Editing an antibody Fv against a Paenibacillus DUF2573 protein

The target was a DUF2573 domain-containing protein from Paenibacillus: MTDNLSASFDALLEKYADLLTGHTDTATVEKVKMWALYNHMHKTMPNLTRHWNNANPEGKAAVRALFEEIKQMNEAHRANEGDEQ

The starting design was an antibody Fv: VH: QVQLQESGPGLVKPSETLSLTCTVSGGSINNYISSWIRQPPGKGLEWIGYIYPRIRTYYNPSLKSRVTISVDTAKNQFSLNLNSVTAADTAVYYCAREGNRRGSDGGSSRYMGVWGQGTPVTVSS VL: DIVMTQSPLSLPVTPGEPASMSCRSSQSVQLSDGRNFLDWYLQKPGQSPQLLIYLASNRASGVSDRFSGSGSGTNFTLKISRVEAEDVGVYYCMQNLEPPYTFGPGTKVDIK

The two are predicted to dock like this:
Amino acid sequence: MTDNLSASFDALLEKYADLLTGHTDTATVEKVKMWALYNHMHKTMPNLTRHWNNANPEGKAAVRALFEEIKQMNEAHRANEGDEQ
Amino acid sequence: QVQLQESGPGLVKPSETLSLTCTVSGGSINNYISSWIRQPPGKGLEWIGYIYPRIRTYYNPSLKSRVTISVDTAKNQFSLNLNSVTAADTAVYYCAREGNRRGSDGGSSRYMGVWGQGTPVTVSS
Amino acid sequence: DIVMTQSPLSLPVTPGEPASMSCRSSQSVQLSDGRNFLDWYLQKPGQSPQLLIYLASNRASGVSDRFSGSGSGTNFTLKISRVEAEDVGVYYCMQNLEPPYTFGPGTKVDIK
């Protein structure tokens, strides 16, 4: 049961990344997972992410870059929708 | 119709930098992946890398230390720089842009829908 | 890297007859939703490559219905139902599931 949920959830995340960004390569799916989880942790436990940011300035910068990357991919994916080339 | 055209010098000396430009007309590069591909004489195709403007680049690991791909969105152009060339870099160089066809569920694909005509580059003393 | 292989490397054909060629990948190019990230390109003599088939089985715009792609996972086939003289060239498969994107060595189709 646990393995079936894990496999089906991984497939859901791949589809989510595809619809959000247009990309399904392993690196992009992992980035989408990290982006979503960090956002949730920050909303629900801001003290945790704030302390982590303060202790990890390189990590803070990397998360900012990650959020920008996902935003830009989503915008580009939506902007080119529907045109056959 | 979207059209791509490679330009640049056809002859490059060993150890120098190969520089090519792909000019895109009839469509934008801003929200698309654009790639460079090469074909040595009598051989198959090798993917060099891509640029996703303002988002990222990805280079074939076999060339990663020597290759840079860049974009000039105002001119609707993207470019290839390959450093420290040798005779092994002699090839026809193609540029290509992805299409944007989606499946009925919104699922994407990564095909290279439009190709330039190719530009031959010889590396020779 | 995903290694692509093709067979046969050379395929002599007779106009009007069917032709078939295969492509294999060293690991699956199929995503969990069933899509196969496998394209077919034709390079006619003296020309740049052109897209024939994307996602294993979808014909690109303007491609004759004489061409059909099939297969899944690691094994793929391109068929030409009735070969014409204009079909001469080298047929490349390519995976685009994971960068670096990789091509097969090509199947060269020539008239007998």
């Amino acid at each position: 049961m646990t393995d079936n949920l894990s496999a089906s959830f991984d497939a859901l995340l791949e589809k989510y990344a595809d619809l959000l960004t247009g990309h399904t390569d392993t690196a992009t799916v992992e980035k989408v997972k990290m982006w979503a989880l960090y956002n949730h942790m920050h909303k629900t436990m801001p003290n945790l992410t704030r302390h982590w940011n303060n202790a990890n300035p390189e990590g803070k910068a990397a998360v900012r870059a990650l959020f920008e990357e996902i935003k830009q991919m989503n915008e580009a994916h939506r902007a080119n929708e529907g045109d056959e080339q | 119709q979207v059209q791509l055209q490679e330009s640049g010098p056809g002859l490059v000396k060993p150890s120098e930098t190969l520089s090519l430009t792909c000019t895109v007309s009839g469509g934008s590069i801003n929200n698309y992946i654009s790639s460079w591909i090469r074909q040595p004489p009598g051989k198959g195709l090798e993917w060099i890398g891509y640029i996703y403007p303002r988002i990222r680049t990805y280079y074939n690991p076999s060339l990663k230390s020597r290759v840079t791909i860049s974009v000039d969105t105002a001119k609707n152009q993207f470019s290839l720089n390959l450093n420290s060339v040798t005779a092994a870099d002699t090839a026809v160089y193609y540029c290509a842009r992805e299409g944007n066809r989606r499946g009925s569920d919104g699922g994407s694909s990564r095909y290279m829908g439009v190709w330039g005509q190719g530009t031959p580059v010889t590396v020779s003393s | 890297d995903i290694v692509m292989t093709q067979s046969p490397l050379s395929l002599p054909v007779t106009p009007g007859e069917p032709a078939s060629m295969s492509c294999r990948s060293s690991q699956s190019v199929q995503l969990s939703d069933g899509r196969n990230f496998l394209d077919w390109y034709l390079q006619k003599p003296g020309q740049s490559p052109q897209l024939l088939i994307y996602l294993a089985s979808n014909r690109a715009s303007g491609v004759s219905d004489r061409f059909s792609g099939s297969g899944s996972g690691t094994n793929f086939t391109l068929k030409i139902s009735r070969v014409e003289a204009e079909d001469v060239g080298v047929y490349y498969c390519m995976q685009n599931l994971e960068p670096p994107y990789t091509f097969g060595p090509g199947t060269k189709v020539d008239i007998k």

Every structure and every effect on binding here was a computational prediction, not a measurement. Residues are numbered sequentially along each chain.

Heavy-chain CDR-H1 and CDR-H2 lay mainly along the target helix from E69 to N80. CDR-H3 reached from that helix to target K15, D18 and the loop at G22 and H23, while the light chain met the target between A11 and T26. Each design was built on and compared with the best so far, called the reference.

1. Heavy-chain N100D replaced an asparagine that rested against target N80 and hydrogen-bonded to its backbone. The computed verdict was that the edit greatly weakened binding. No reliable pose emerged, perhaps because the new carboxylate was repelled by the target's acidic tail.

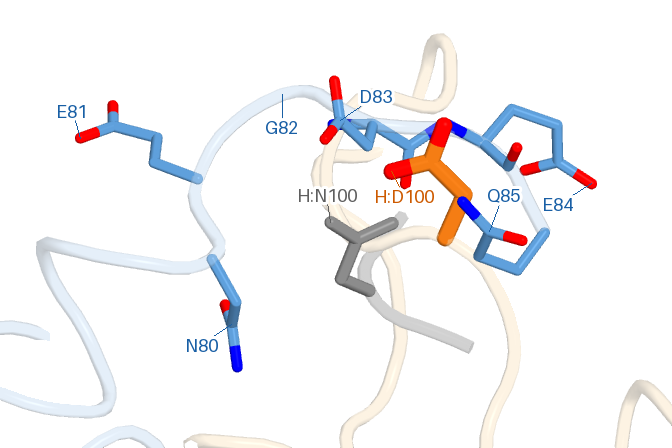
Heavy-chain N100D overlaid on the reference pose, with the old side chain gray, the new one orange and target N80 to Q85 blue. Throughout, dashed lines are the polar contacts of just the one model drawn; some don't hold up in repeat predictions, and the text doesn't count them.

2. Heavy-chain Y52I+I55V+R102K and light-chain R35T altered contacts with target H23 and the Q72 to E81 stretch, plus a salt bridge to target D18. For predicted binding, the set was very harmful. The complex could not be placed with confidence, and no single edit could be blamed.

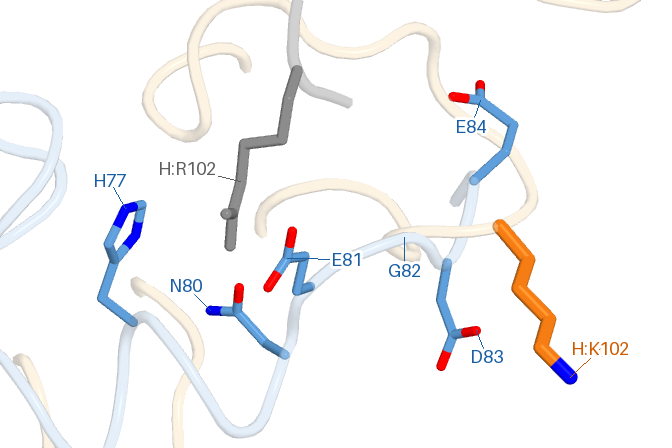
Heavy-chain R102K overlaid on the reference pose near target H77, N80 and E81.

3. Heavy-chain R56P came with light-chain S61Y. The arginine had salt-bridged target D25 and E69 and hydrogen-bonded to T28; the serine had no steady contact. Once both edits were introduced, the modelled interaction weakened sharply, leaving no dependable pose. Proline's lack of charge and restricted backbone were plausible causes.

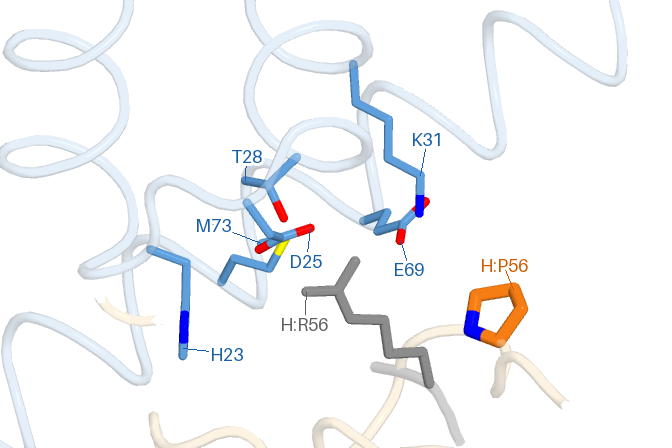
Heavy-chain R56P with target D25, T28 and E69.

4. Light-chain D33E lengthened an aspartate that paired with target K15 near target D18. Predicted affinity went down steeply, and the pose became uncertain. With charge conserved, the extra methylene may have misplaced the carboxylate between an attractive neighbor and a repulsive one.

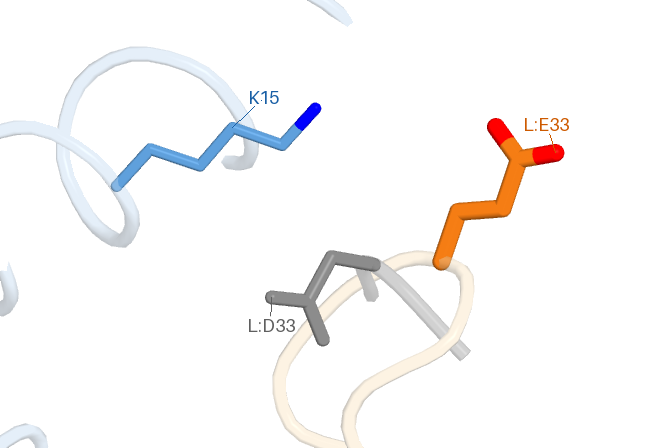
Light-chain D33E with target K15.

5. Heavy-chain R54T+N100L+R102W+G107I replaced hydrogen-bond partners of target Q72, N80 and H77, and a glycine that grazed target K15, D18 and L19. Carrying these, the binder was expected to attach far less firmly. No clear pose remained; added bulk may have distorted CDR-H3.

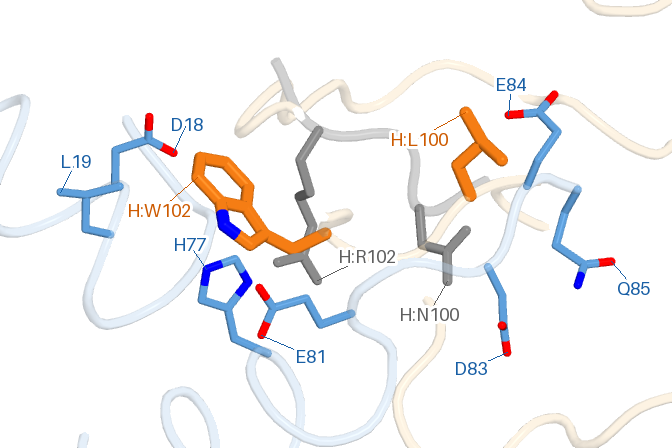
Heavy-chain N100L+R102W overlaid on the reference pose near target H77, E81 and E84.

6. Heavy-chain R54N replaced an arginine that lay against target Q72 and hydrogen-bonded to it. The prediction was that this strengthened binding, and the design became the reference. Asparagine only brushed Q72. Heavy-chain N100 gained a hydrogen bond to target N80 as heavy-chain R102 lost one, and heavy-chain I33 eased off target H23. These shifts did not clearly explain the gain.

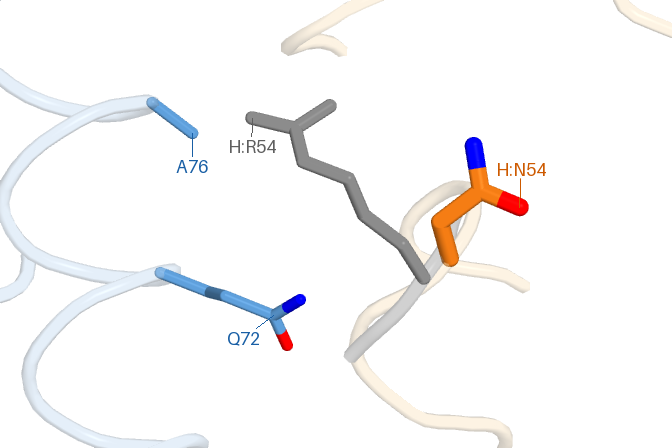
Heavy-chain R54N with target Q72 and A76.

7. Heavy-chain R110M accompanied light-chain S32L. The arginine had engaged target H23 and the G22 backbone; the serine had touched target A11 and hydrogen-bonded to E14. For computed binding, the pair was highly detrimental. No trustworthy pose resulted, possibly because neither hydrophobic side chain could donate the original hydrogen bonds.

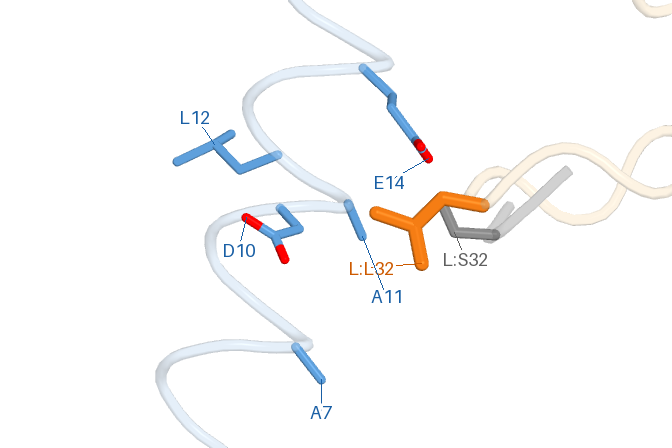
Light-chain S32L overlaid on the reference pose near target A11 and E14.

8. Heavy-chain R97I and light-chain L97F changed an arginine without steady target contact and a leucine that skimmed target D25. With both in place, the predicted interaction weakened. Neither gained a contact, while heavy-chain N31 and Y32 lost contacts with target A76 and N80, suggesting an indirect shift of CDR-H1.

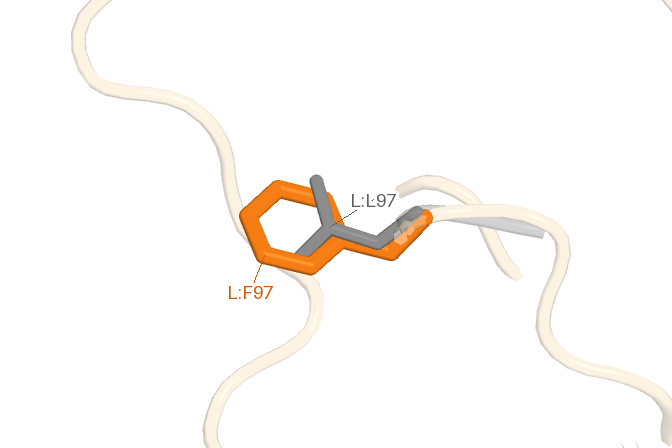
Light-chain L97F, with no target residue close enough to draw.

9. Heavy-chain I33V+N54D+D105Q and light-chain R35K altered glancing contacts with target H23 and Q72 and salt bridges to target K15 and D18. Predicted affinity fell substantially, with no credible pose. Removing the charge opposite K15 may have contributed, though that edit was never isolated.

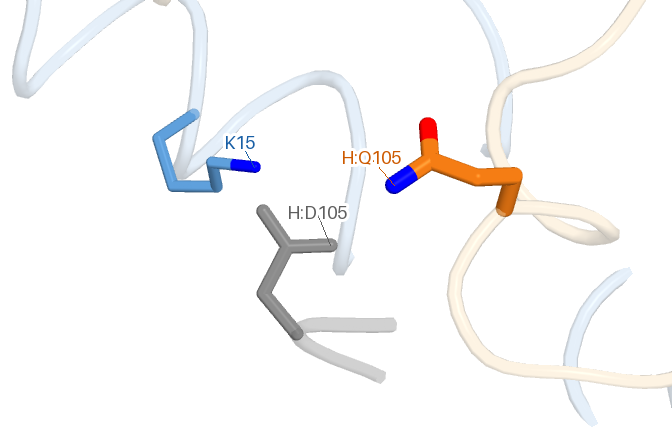
Heavy-chain D105Q overlaid on the reference pose near target K15.

10. Heavy-chain Y52Q+S108D+Y111E came with light-chain P99I. In order, the old residues had contacted target M73 and A76, hydrogen-bonded to D18 and G22, grazed E84, and leaned on D25. So edited, the binder was predicted to hold much less firmly. Its pose was unresolved, but new acids near target D18 and E84 could have caused repulsion.

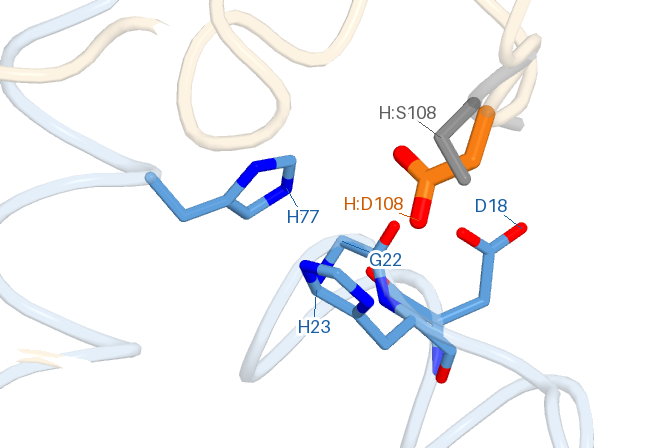
Heavy-chain S108D overlaid on the reference pose near target D18 and G22.

11. Heavy-chain R97L and light-chain S32G replaced the arginine lacking steady target contact and the serine against target A11 and E14. The computed call was that binding weakened greatly. Glycine held E14 only through its backbone, and leucine made no steady contact. The same CDR-H1 contacts vanished as in design 8, suggesting that heavy-chain R97 supported that loop.

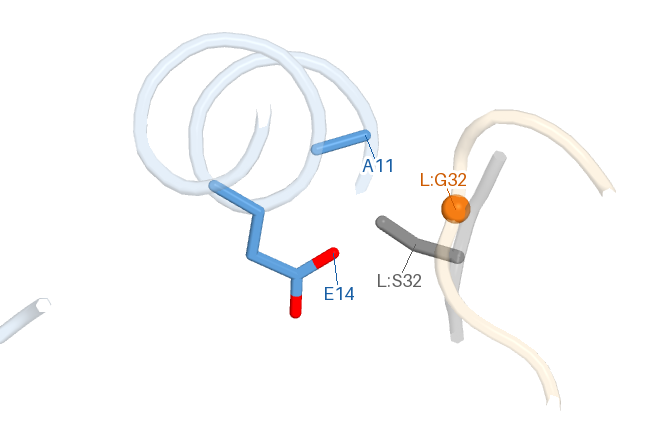
Light-chain S32G with target A11 and E14.

12. Heavy-chain G113L added a side chain where there had been no lasting target contact. For modelled binding, it was harmful. Leucine reached target Q85, but heavy-chain N100 lost its hydrogen bond and packing with target N80, apparently a poor trade.

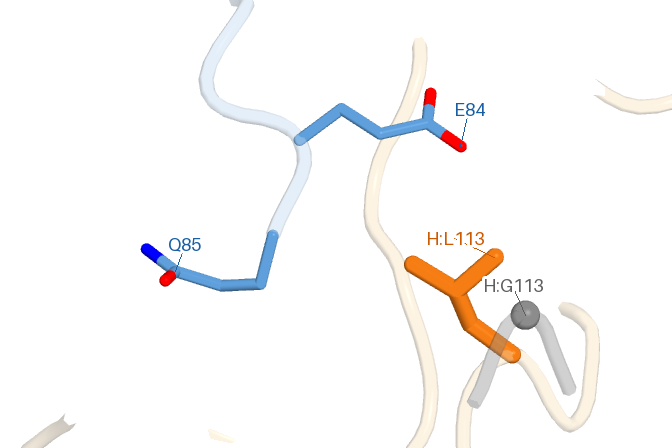
Heavy-chain G113L with target E84 and Q85.

13. Heavy-chain R110I removed the arginine that lay on target H23 and hydrogen-bonded to the G22 backbone. Once it was introduced, the computed interaction weakened drastically, leaving no reliable pose. Like methionine in design 7, isoleucine lacked a side-chain donor, which this target loop probably needed.

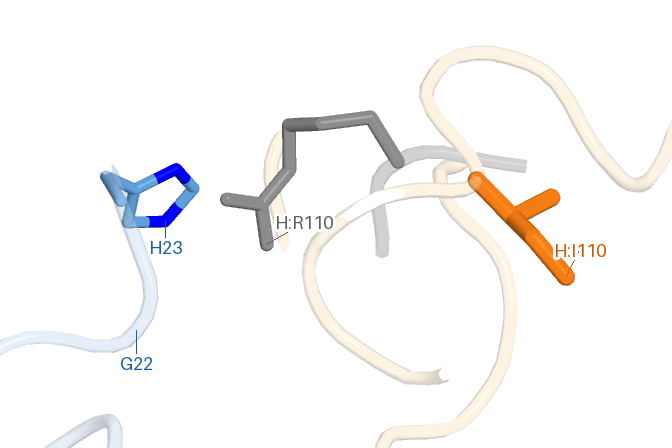
Heavy-chain R110I with target G22 and H23.

14. Heavy-chain I55N replaced an isoleucine nestled against target Q72 and M73. Predicted affinity dropped sharply, and no convincing pose formed. A polar amide was probably a poor partner for the nonpolar methionine.

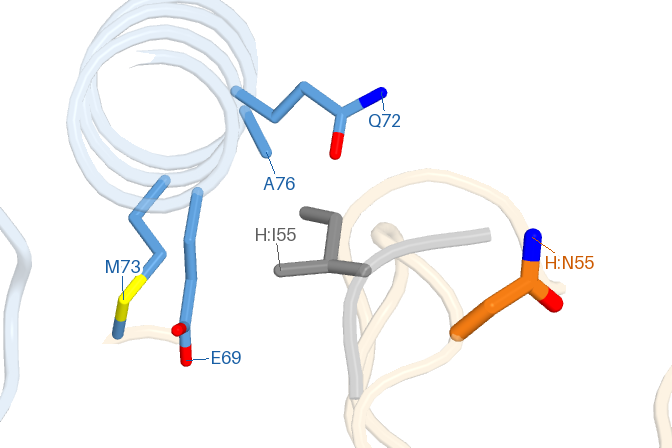
Heavy-chain I55N overlaid on the reference pose near target Q72 and M73.

15. Heavy-chain Y32R+Y52V+R101L+Y111L changed a tyrosine against target N80, another against target M73 and A76, and residues that skimmed target E84. Carrying these, the binder was expected to attach far more loosely. Without a dependable pose, the contacts offered no explanation.

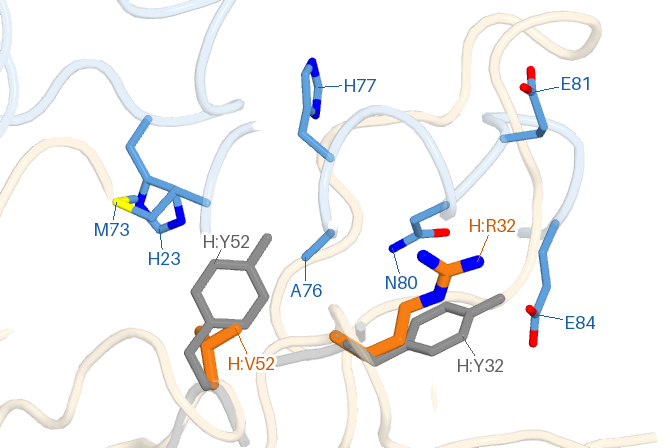
Heavy-chain Y32R+Y52V overlaid on the reference pose near target M73, A76 and N80.

16. Heavy-chain Y32R+N100L+S108T came with light-chain F37N. The tyrosine had touched target N80, the asparagine had hydrogen-bonded to target N80 and E84, the serine to target D18 and G22, and the phenylalanine had grazed target T24. The prediction was stronger binding, and all four edits joined the reference. Heavy-chain R32 hydrogen-bonded to target N80 and salt-bridged D83. Heavy-chain L100 lay against target N80 and paired backbones with Q85, while heavy-chain T108 kept its backbone bond to target D18. Light-chain N37 remained marginal. Positive charge near the acidic tail may have helped, but no edit could be credited alone.

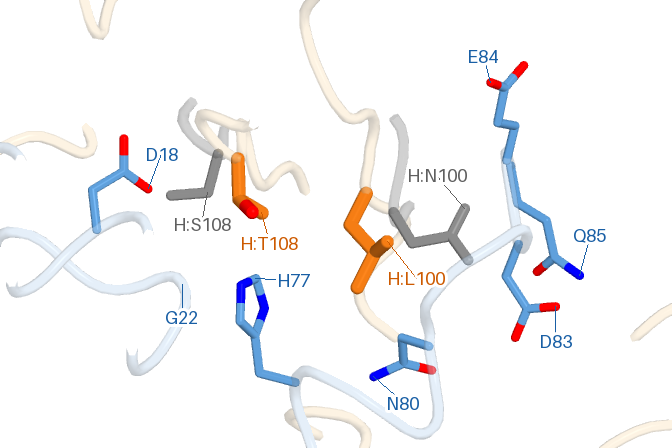
Heavy-chain N100L+S108T with target D18, G22, N80 and Q85.

17. Heavy-chain Y52L+Y58D replaced one tyrosine against target H23, M73 and A76 and another just reaching target D25 and A27. For predicted binding, the pair was beneficial, and it was carried forward. Leucine merely brushed H23 and aspartate made no steady contact, so the contacts left the improvement unexplained.

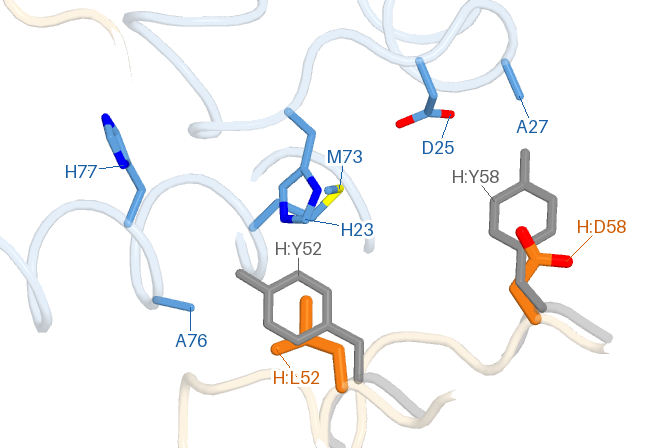
Heavy-chain Y52L+Y58D with target H23, D25, M73 and A76.

18. Heavy-chain R32H+R102L+T108Q and light-chain L31K changed hydrogen-bond partners of target N80, H77 and D18, and a leucine against target E14 and T24. Once these were introduced, the modelled interaction weakened severely. No reliable pose remained; losing the arginines' reach and charge was one possible cause.

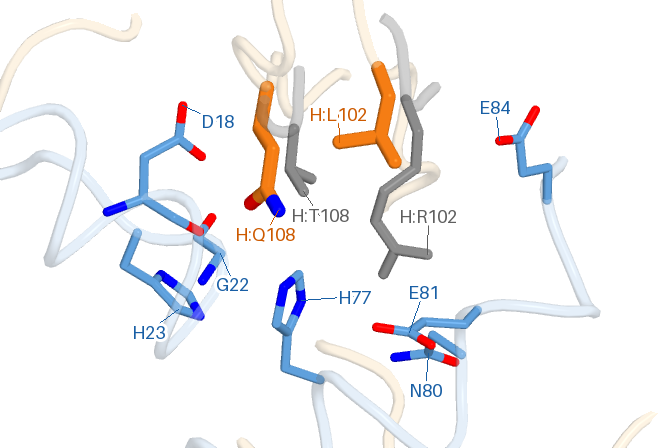
Heavy-chain R102L+T108Q overlaid on the reference pose near target D18, H77 and N80.

Design 17 was the best overall, with predicted binding far better than the start. It carried heavy-chain Y32R+Y52L+R54N+Y58D+N100L+S108T and light-chain F37N.

Its sequence was: VH: QVQLQESGPGLVKPSETLSLTCTVSGGSINNRISSWIRQPPGKGLEWIGYILPNIRTDYNPSLKSRVTISVDTAKNQFSLNLNSVTAADTAVYYCAREGLRRGSDGGTSRYMGVWGQGTPVTVSS VL: DIVMTQSPLSLPVTPGEPASMSCRSSQSVQLSDGRNNLDWYLQKPGQSPQLLIYLASNRASGVSDRFSGSGSGTNFTLKISRVEAEDVGVYYCMQNLEPPYTFGPGTKVDIK

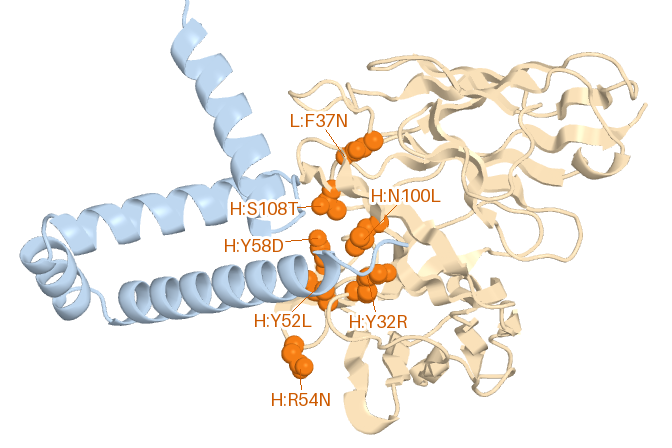
The final complex, with the target pale blue, the binder pale orange and side chains differing from the start as orange spheres.

The predictions favored a largely polar interface with selective hydrophobic packing. Single edits gave the clearest support for nonpolar heavy-chain I55 against target M73, the hydrogen-bonding heavy-chain R110 at target G22 and H23, and the short acid of light-chain D33 at target K15. They also preferred asparagine to arginine at heavy-chain position 54.

The evidence was less direct elsewhere. The best model paired heavy-chain R56 with target E69, heavy-chain D105 with target K15, and light-chain R35 with target D18. Heavy-chain N31, R32, L100 and R102 gathered around target N80, light-chain L31 and S32 held target E14, and light-chain E98 hydrogen-bonded to target T26. Serine or threonine fitted heavy-chain position 108, and heavy-chain position 52 did not require an aromatic ring.

The predictions disfavored an acid at heavy-chain position 100, bulk at heavy-chain position 113, and designs that replaced heavy-chain R97, even though it had no steady target contact. Preserving the contacts around target N80 appeared to matter more than adding one at the edge of the interface.